# A nanobody against the Listeria ImmA/IrrE family metallo-endopeptidase

An aspartate in a short loop marks this site on the ImmA/IrrE family metallo-endopeptidase of Listeria monocytogenes. It follows a leucine and an isoleucine and begins an acidic stretch, so a binder meets nonpolar and charged surface side by side. Every structure and binding effect described here is predicted by computation, not measured.

Target sequence: MEMSEYIQQQIKKLVNIHETRNPFIIAKEKRILVLKEDLGEVYGYYNRVNRIKMIHLNNRFPEERQLFTCAHELCHALIHHDENTPQLSKQTIVSEWKVEKEANYFATQLLIDESHLEHYIDTIDKIISFYGLPEEMKKYL

Starting nanobody: EVQLVESGGGLVQAGESLRLSCAASGSIKYYNLIGWYRQPPGKQREGVAAIFIESLTTYAESVKGRFAISKANAKNTVYLQMNSLRPEDTAVYYCKVKYKRGSYWGQGTQVTVSS

The predicted pose of the binder on its target:
Amino acid sequence: MEMSEYIQQQIKKLVNIHETRNPFIIAKEKRILVLKEDLGEVYGYYNRVNRIKMIHLNNRFPEERQLFTCAHELCHALIHHDENTPQLSKQTIVSEWKVEKEANYFATQLLIDESHLEHYIDTIDKIISFYGLPEEMKKYL
Amino acid sequence: EVQLVESGGGLVQAGESLRLSCAASGSIKYYNLIGWYRQPPGKQREGVAAIFIESLTTYAESVKGRFAISKANAKNTVYLQMNSLRPEDTAVYYCKVKYKRGSYWGQGTQVTVSS
């Protein structure tokens, strides 16, 4: 992961400032609106209207998918804010586009806080389940 | 600054149930992790069950299907329902939360399961 050092530095800064890895709390403290709505088969997306940053989450999906999607779109809101970013979906979650790979890495690294070690979670499959990560995120572990 | 008080422990027979409670001094809605841990006699403390960010639950293999973690945000209380108890579940049970940069532990409550 050639961008891994930069993304990890950004995560360290966020955790230092907000004292949490919870993307919903970070978004709130950064004044990013989080809207839950029916988006069909789209997991979520980021947009900005009149300088208001918005993360849109699909309330048709389980809470763990909404959690990961929020973390993914938070990366767009904070790091990719001047770029056109795609909607996250089953099809785009495996995208090789740089901004999507960075957002997937960001979300995975933000959510994994090592708490799983205290619960004897020691396999990649169990780590994925513990943090509610999509199966496709295994490659970032 | 987060204070946790466990209750509900005691002596029970194998096969019976207990419900542990953990009362928190602050709002539990925003805790990053809420967990139950236990320390069996002569052994290290081990994780039993956890809620990660709001609703993601995890269980130790030894308690799956028998124990259930839950929370009531309005009561700032976390629960561990323990069914089909076995003598090997005998331990001091601790509540732990991660909030902001801190980890906070309760004092522990003894659970003893006799055969």
């Amino acid at each position: 992961m050639e961008m891994s050092e930069y993304i990890q530095q950004q995560i360290k800064k966020l955790v230092n400032i907000h004292e949490t890895r919870n993307p919903f709390i970070i978004a709130k403290e950064k004044r990013i609106l989080v809207l839950k709505e029916d988006l069909g088969e789209v997991y979520g997306y980021y947009n900005r209207v009149n300088r208001i940053k918005m993360i849109h989450l699909n309330n048709r999906f389980p809470e763990e998918r909404q959690l990961f999607t929020c973390a993914h779109e938070l990366c767009h809101a904070l790091i990719h804010h001047d770029e056109n970013t795609p909607q996250l979906s089953k099809q785009t979650i495996v995208s090789e586009w740089k901004v999507e790979k960075e957002a997937n890495y960001f979300a995975t690294q933000l959510l994994i806080d090592e708490s799983h070690l205290e619960h004897y979670i020691d396999t990649i499959d169990k780590i994925i389940s513990f943090y509610g990560l999509p199966e496709e995120m295994k490659k970032y572990l | 600054e987060v204070q946790l008080v466990e209750s509900g422990g005691g002596l029970v027979q194998a096969g019976e149930s207990l419900r542990l409670s953990c009362a928190a001094s602050g709002s539990i809605k925003y805790y990053n992790l809420i967990g139950w841990y236990r320390q069996p006699p002569g052994k290290q403390r081990e994780g039993v069950a956890a809620i990660f960010i709001e609703s993601l639950t995890t269980y130790a293999e030894s308690v799956k299907g028998r124990f259930a973690i839950s929370k009531a945000n309005a009561k700032n209380t976390v629960y561990l329902q323990m069914n089909s108890l076995r003598p090997e579940d005998t331990a001091v049970y601790y509540c732990k939360v991660k909030y902001k940069r801190g980890s906070y532990w309760g004092q522990g409550t003894q659970v003893t399961v006799s055969s």

Numbering runs sequentially along each chain and follows no antibody scheme. At the start, the binder's CDR1 meets target I25, D113 (that aspartate) and S115, while CDR2 covers a patch that includes target L67, L111, F130 and Y131. CDR3 pairs lysines with target D113 and E118 and reaches target N16 and E19. Framework residues lie along target E118, H119 and Y120. This nanobody serves as the current lead until a design improves on it.

## CDR2 and the nonpolar patch

With S55→G + L56→F in CDR2, the nanobody is less likely to bind, by the model, and neither edit is kept. In the current lead, S55 hydrogen-bonds to target E63, and L56 rests against target E64, Y131 and G132. The variant cannot be placed reliably, so the missing hydroxyl, a looser backbone and the bulkier ring all remain possible causes.

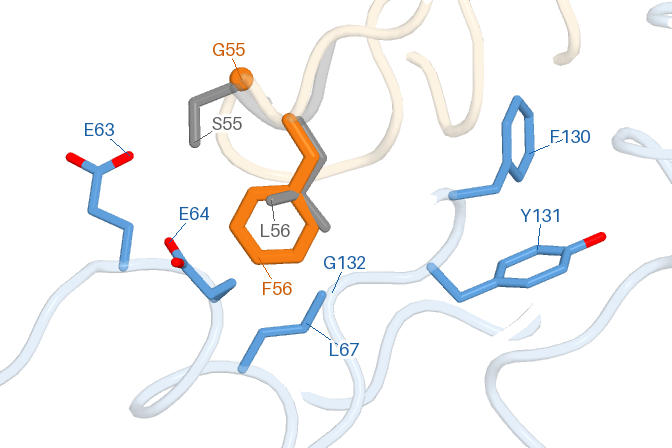
S55→G + L56→F near target E63, E64 and Y131, with old side chains gray, new ones orange and target residues blue. Throughout, dashed lines are the polar contacts of just the one model drawn; the text goes by what most predictions agree on, which may be fewer bonds.

F52→W + Y99→H, in CDR2 and CDR3, makes binding more likely in the model, and this design becomes the current lead. F52 lies against target L67, L111 and Y131. The tryptophan gives up L67, extends to target I112 and D113, and hydrogen-bonds to the L111 backbone, which a phenyl ring cannot do. H99 touches target E19, where the tyrosine has no steady partner. Elsewhere, binder Y30 gains hydrogen bonds to target T20 and E29, while binder N32 and R101 lose theirs to target D113 and N16. This comparison alone cannot divide the credit.

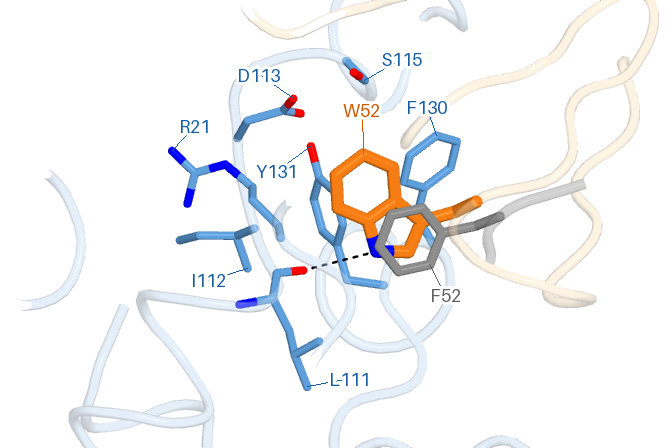
F52→W among target L111, I112, D113 and Y131.

## CDR3 and the target's glutamates

The design carrying K96→H is far less likely to bind, by the model, so the lysine stays. K96 forms a salt bridge with target E118, and the variant has no dependable pose. Histidine is shorter and mostly uncharged at neutral pH, which probably makes it a poor partner for that carboxylate.

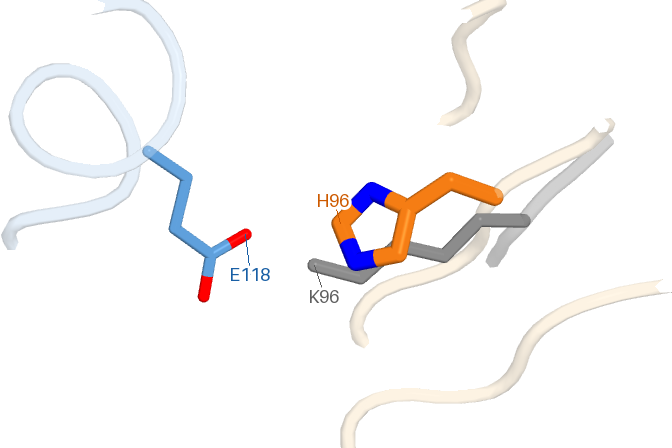
K96→H beside target E118.

H99→K raises the predicted likelihood of binding and joins the current lead. Where histidine only leans on target E19, lysine forms a salt bridge, suggesting that a flexible, positive side chain suits this acidic spot. Binder E54 also comes against target F24, while binder L56 leaves target G132 and binder K100 leaves E19.

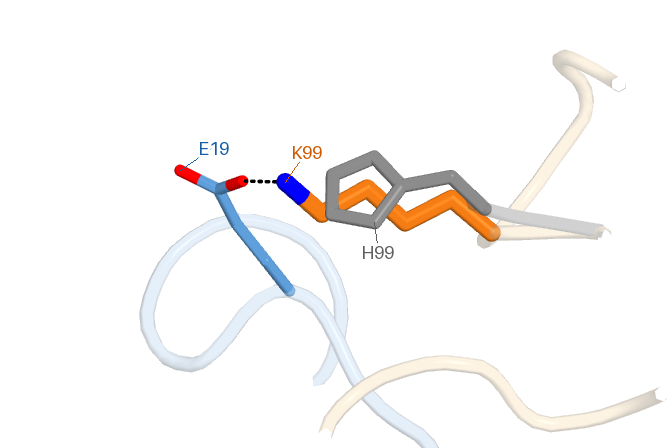
H99→K beside target E19.

## CDR1 and CDR2 across the site

Y30→N + L33→V in CDR1 leaves the nanobody much less likely to bind, by the model, and is dropped. Y30 lies on target T20 and I25, hydrogen-bonding to T20 through backbone and also to target E29. L33 touches target S115 and F130. Both replacements are shorter and may fail to reach these partners, though there is no trustworthy pose to check.

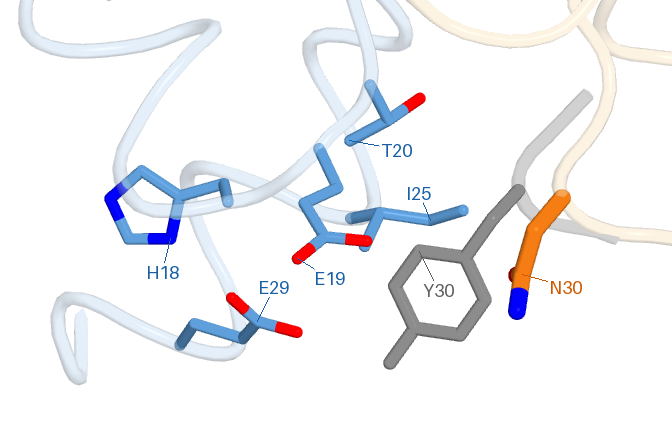
Y30→N near target T20, I25 and E29.

The reversal W52→F makes predicted binding far less likely, and tryptophan is retained. Phenylalanine still meets target L111 and Y131, but loses the hydrogen bond to the L111 backbone and the contact with target I112 and D113. A new bond from binder K98 to the D113 backbone does not compensate. This design isolates position 52, and the indole's breadth and NH donor are the likely sources of its advantage.

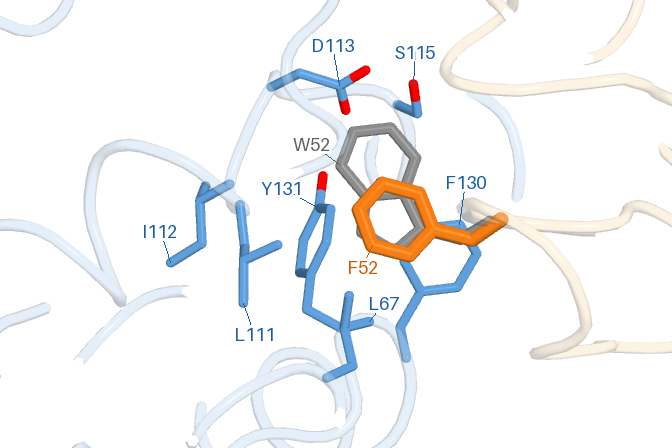
W52→F among target L111, I112, D113 and Y131.

Next door, I53→Y gives a design that the model finds far less likely to bind, so the current lead stands. I53 nestles against target R21, N22 and L67. A tyrosine ring may be too large for that space, but the variant's placement is too uncertain to show a clash.

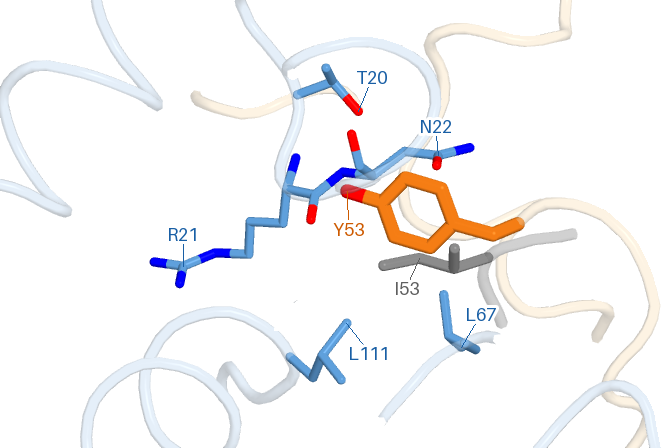
I53→Y near target R21, N22 and L67, with the variant laid onto the earlier design's pose.

With N32→M in CDR1, binding is less likely by the model, and the edit is set aside. Asparagine hydrogen-bonds to target T20 and the backbone of target R21. Methionine touches the same residues without those bonds, which suggests that the polar amide matters here. Binder Y30 also loses its bond to T20, and binder W52 slips off target I112.

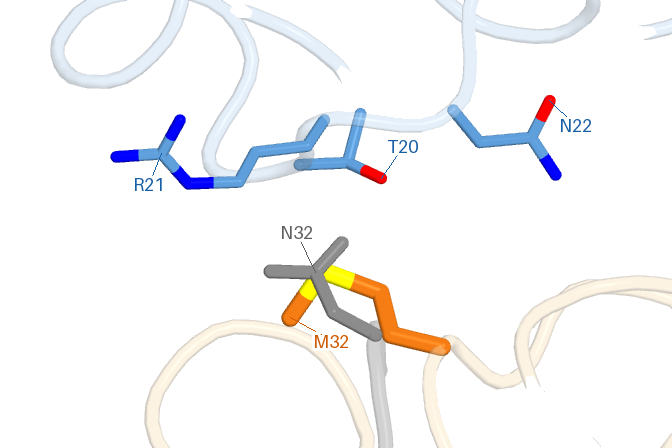
N32→M beside target T20, R21 and N22.

L56→S in CDR2 sharply lowers the modelled likelihood of binding, and leucine remains. In the current lead it lies against target E64 and Y131. No reliable pose emerges for the variant; a small polar serine presumably cannot supply the same nonpolar cover.

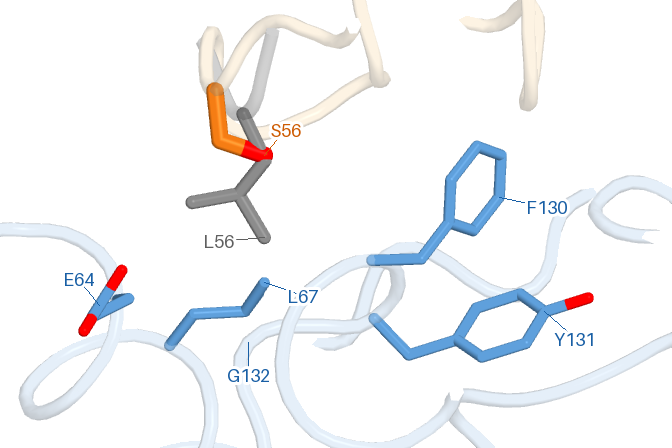
L56→S near target E64, L67 and Y131, with the variant superposed on the earlier design's pose.

The pair Y30→T + W52→L is also far less likely to bind, by the model, and is not carried forward. It removes both the phenol that reaches target E29 and the indole that bonds to the backbone of target L111. With no credible placement for the variant, neither loss can be singled out.

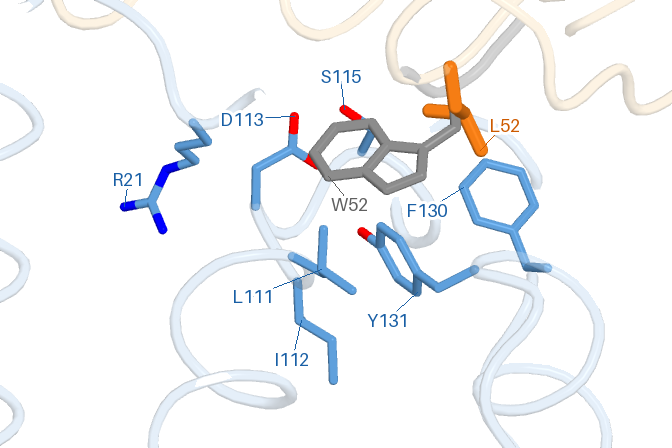
W52→L among target L111, D113, F130 and Y131.

## The target's H18 to E29 stretch

Y30→R + K100→A, in CDR1 and CDR3, is more likely to bind, by the model, and becomes the current lead. R30 preserves the contacts with target T20 and I25, replaces the hydrogen bond to target E29 with a salt bridge, and adds a bond to the backbone of target H18. A100 rests on target E19 and gives up the lysine's hydrogen bond to target N16, which binder R101 takes over. Binder K99 loses its salt bridge with E19. Arginine's length and charge plausibly suit this stretch, but the alanine may contribute too.

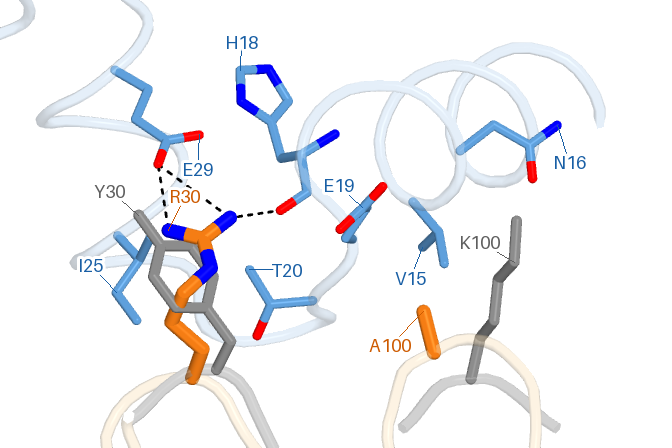
Y30→R + K100→A near target N16, H18, E19, T20, I25 and E29.

## Around target D113

By the model, W52→R + E54→S in CDR2 makes binding less likely, and the current lead is unchanged. R52 forms a salt bridge with target D113, hydrogen-bonds to target S115 and lies on target F130 and Y131, but loses the indole's hold on target L111 and I112. Position 54 moves from target N22 and F24 to target E63 and E64. The new charge pair apparently does not repay what these edits remove.

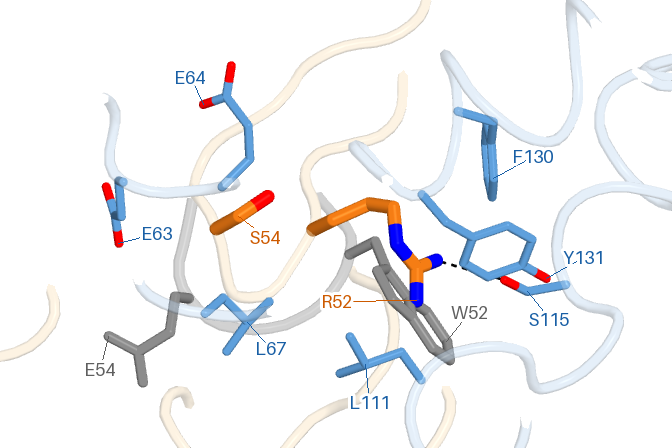
W52→R + E54→S near target E63, E64, L111, S115 and Y131.

A design with W52→L + K98→T is much less likely to bind in the model and is discarded. Leucine touches target F130 and Y131 but leaves the target's L111 to D113 segment. In CDR3, K98 has salt bridges with target D113 and E114 and a hydrogen bond to target S115, whereas threonine only grazes D113 and S115. Both edits withdraw from the same loop, which may explain the size of the drop.

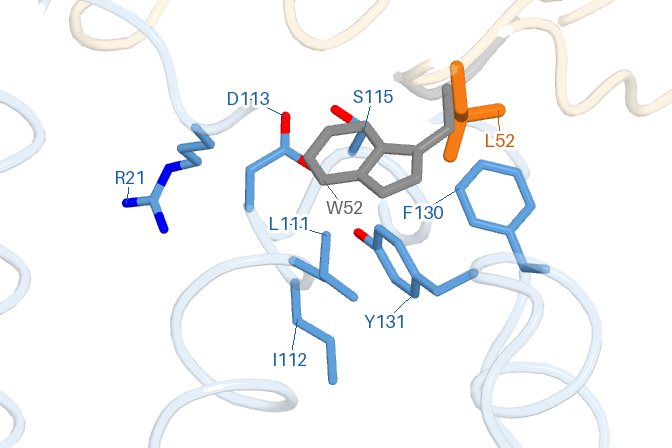
W52→L near target L111, I112, D113, F130 and Y131.

W52→F + K98→R lowers the predicted likelihood of binding, so neither edit stays. Phenylalanine again lacks the bond to target L111. R98 pairs with target D113 and E118 and bonds to the D113 backbone, leaving target E114. The drop is smaller than for W52→F alone, but the current lead has changed since then, so this does not establish that arginine helps.

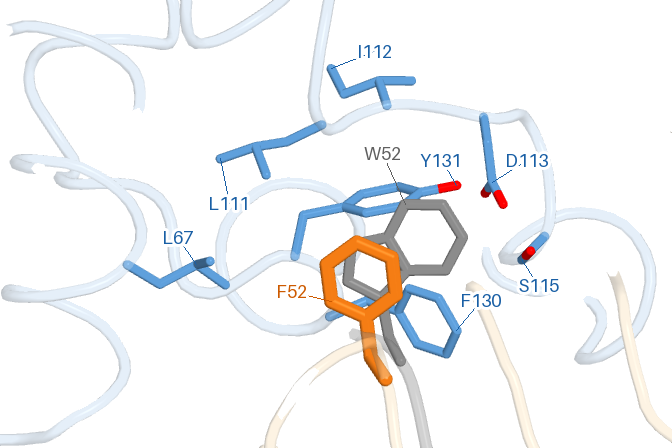
W52→F near target L111, D113, S115 and Y131.

## Target N22 and the flanks of CDR2

With N32→E + I53→L, the nanobody is less likely to bind, by the model, and the pair is dropped. L53 keeps isoleucine's partners, target R21, N22 and L67. E32 still bonds to the R21 backbone, but loses the bond to target T20 and brings a negative charge close to target D113. Repulsion is a plausible cause, though the edits are not separated and binder R30 also loses contacts with target T20 and I25.

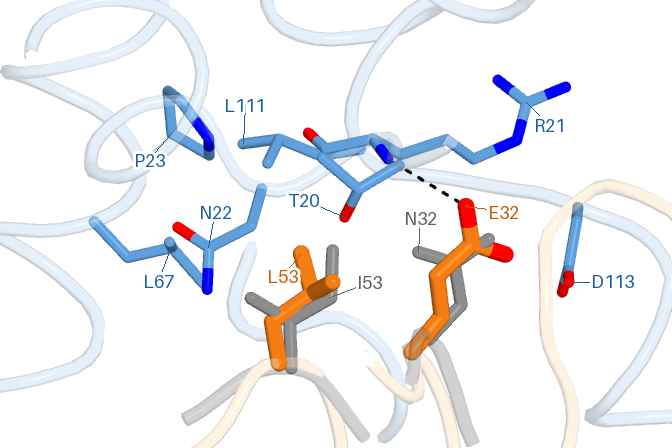
N32→E + I53→L near target T20, R21, N22, L67 and D113.

L33→M + E54→D makes binding far less likely in the model, and the current lead holds. L33 rests on target S115, while E54 hydrogen-bonds to target N22 and lies against target F24. The variant finds no convincing pose, so contacts do not explain why such conservative edits cost so much.

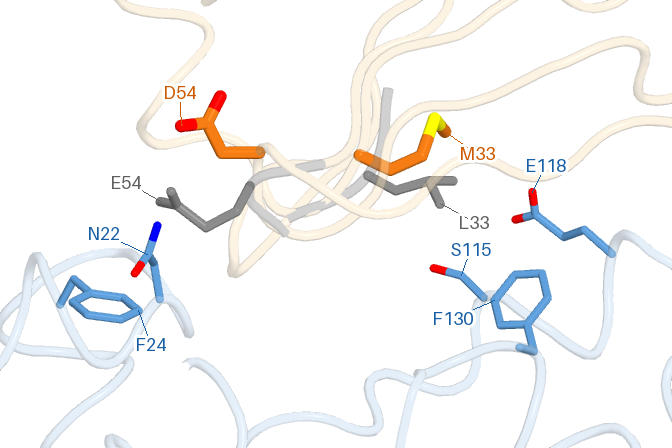
L33→M + E54→D near target N22, F24 and S115.

The model rates E54→S + A100→L far less likely to bind, and both edits are left out. Serine again trades target N22 and F24 for target E63 and E64, while CDR3 position 100 shifts from target E19 to target V15 and N16. Although unedited, binder W52 loses its bond to target L111, and binder N32 its bond to target T20. The edits seem to unsettle the fit beyond their own positions.

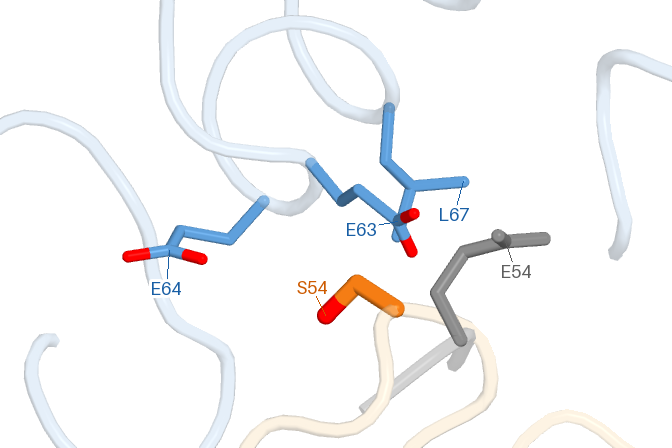
E54→S near target E63, E64 and L67, with the old binder laid onto the new pose.

For W52→L + T58→P in CDR2, predicted binding is far less likely, and the edits are not adopted. Proline touches target F130 as threonine does, while leucine again sits on target F130 and Y131, away from target L111. Binder L33 and A50 also part from target S115 and H119. Losing the indole probably accounts for some of the drop, and proline's backbone constraint may add to it.

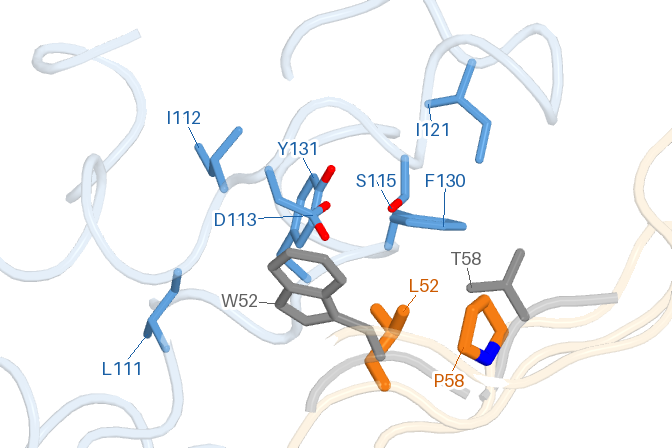
W52→L + T58→P near target L111, D113, F130 and Y131.

## The whole interface

The best design is the one reached with Y30→R + K100→A. It differs from the start by Y30→R + F52→W + Y99→K + K100→A and is far more likely to bind, by the model, with a confidently predicted interface.

Final nanobody: EVQLVESGGGLVQAGESLRLSCAASGSIKRYNLIGWYRQPPGKQREGVAAIWIESLTTYAESVKGRFAISKANAKNTVYLQMNSLRPEDTAVYYCKVKKARGSYWGQGTQVTVSS

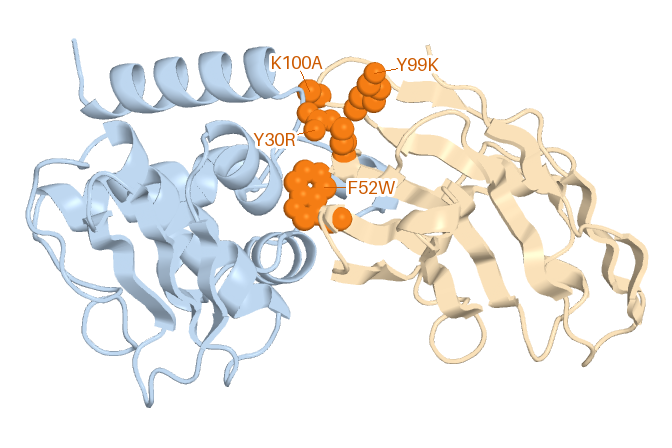
The final complex, with the target pale blue, the binder pale orange and the side chains that differ from the start as orange spheres.

The predictions most clearly favor tryptophan at binder position 52, where it covers target L111, I112, D113 and Y131 and bonds to the L111 backbone. They also favor long, positive side chains facing the target's acids: binder K96 at E118, K98 at D113 and E114, and R30 at E29, although the evidence for 30 and 98 comes from paired edits. Lysine is preferred to histidine at binder position 99, but its salt bridge is absent from the final design.

Around these, the model favors keeping the binder's amide at 32 for target T20 and R21, isoleucine at 53 for target R21, N22 and L67, and leucine at 56 for target E64 and L67. Paired edits give weaker support to binder L33 on target S115 and binder E54 on target N22 and F24. In the binder, the predictions argue against replacing the indole, swapping the lysines at 96 or 98 for shorter neutral residues, putting tyrosine at 53 or serine at 56, and probably against bringing a carboxylate close to target D113.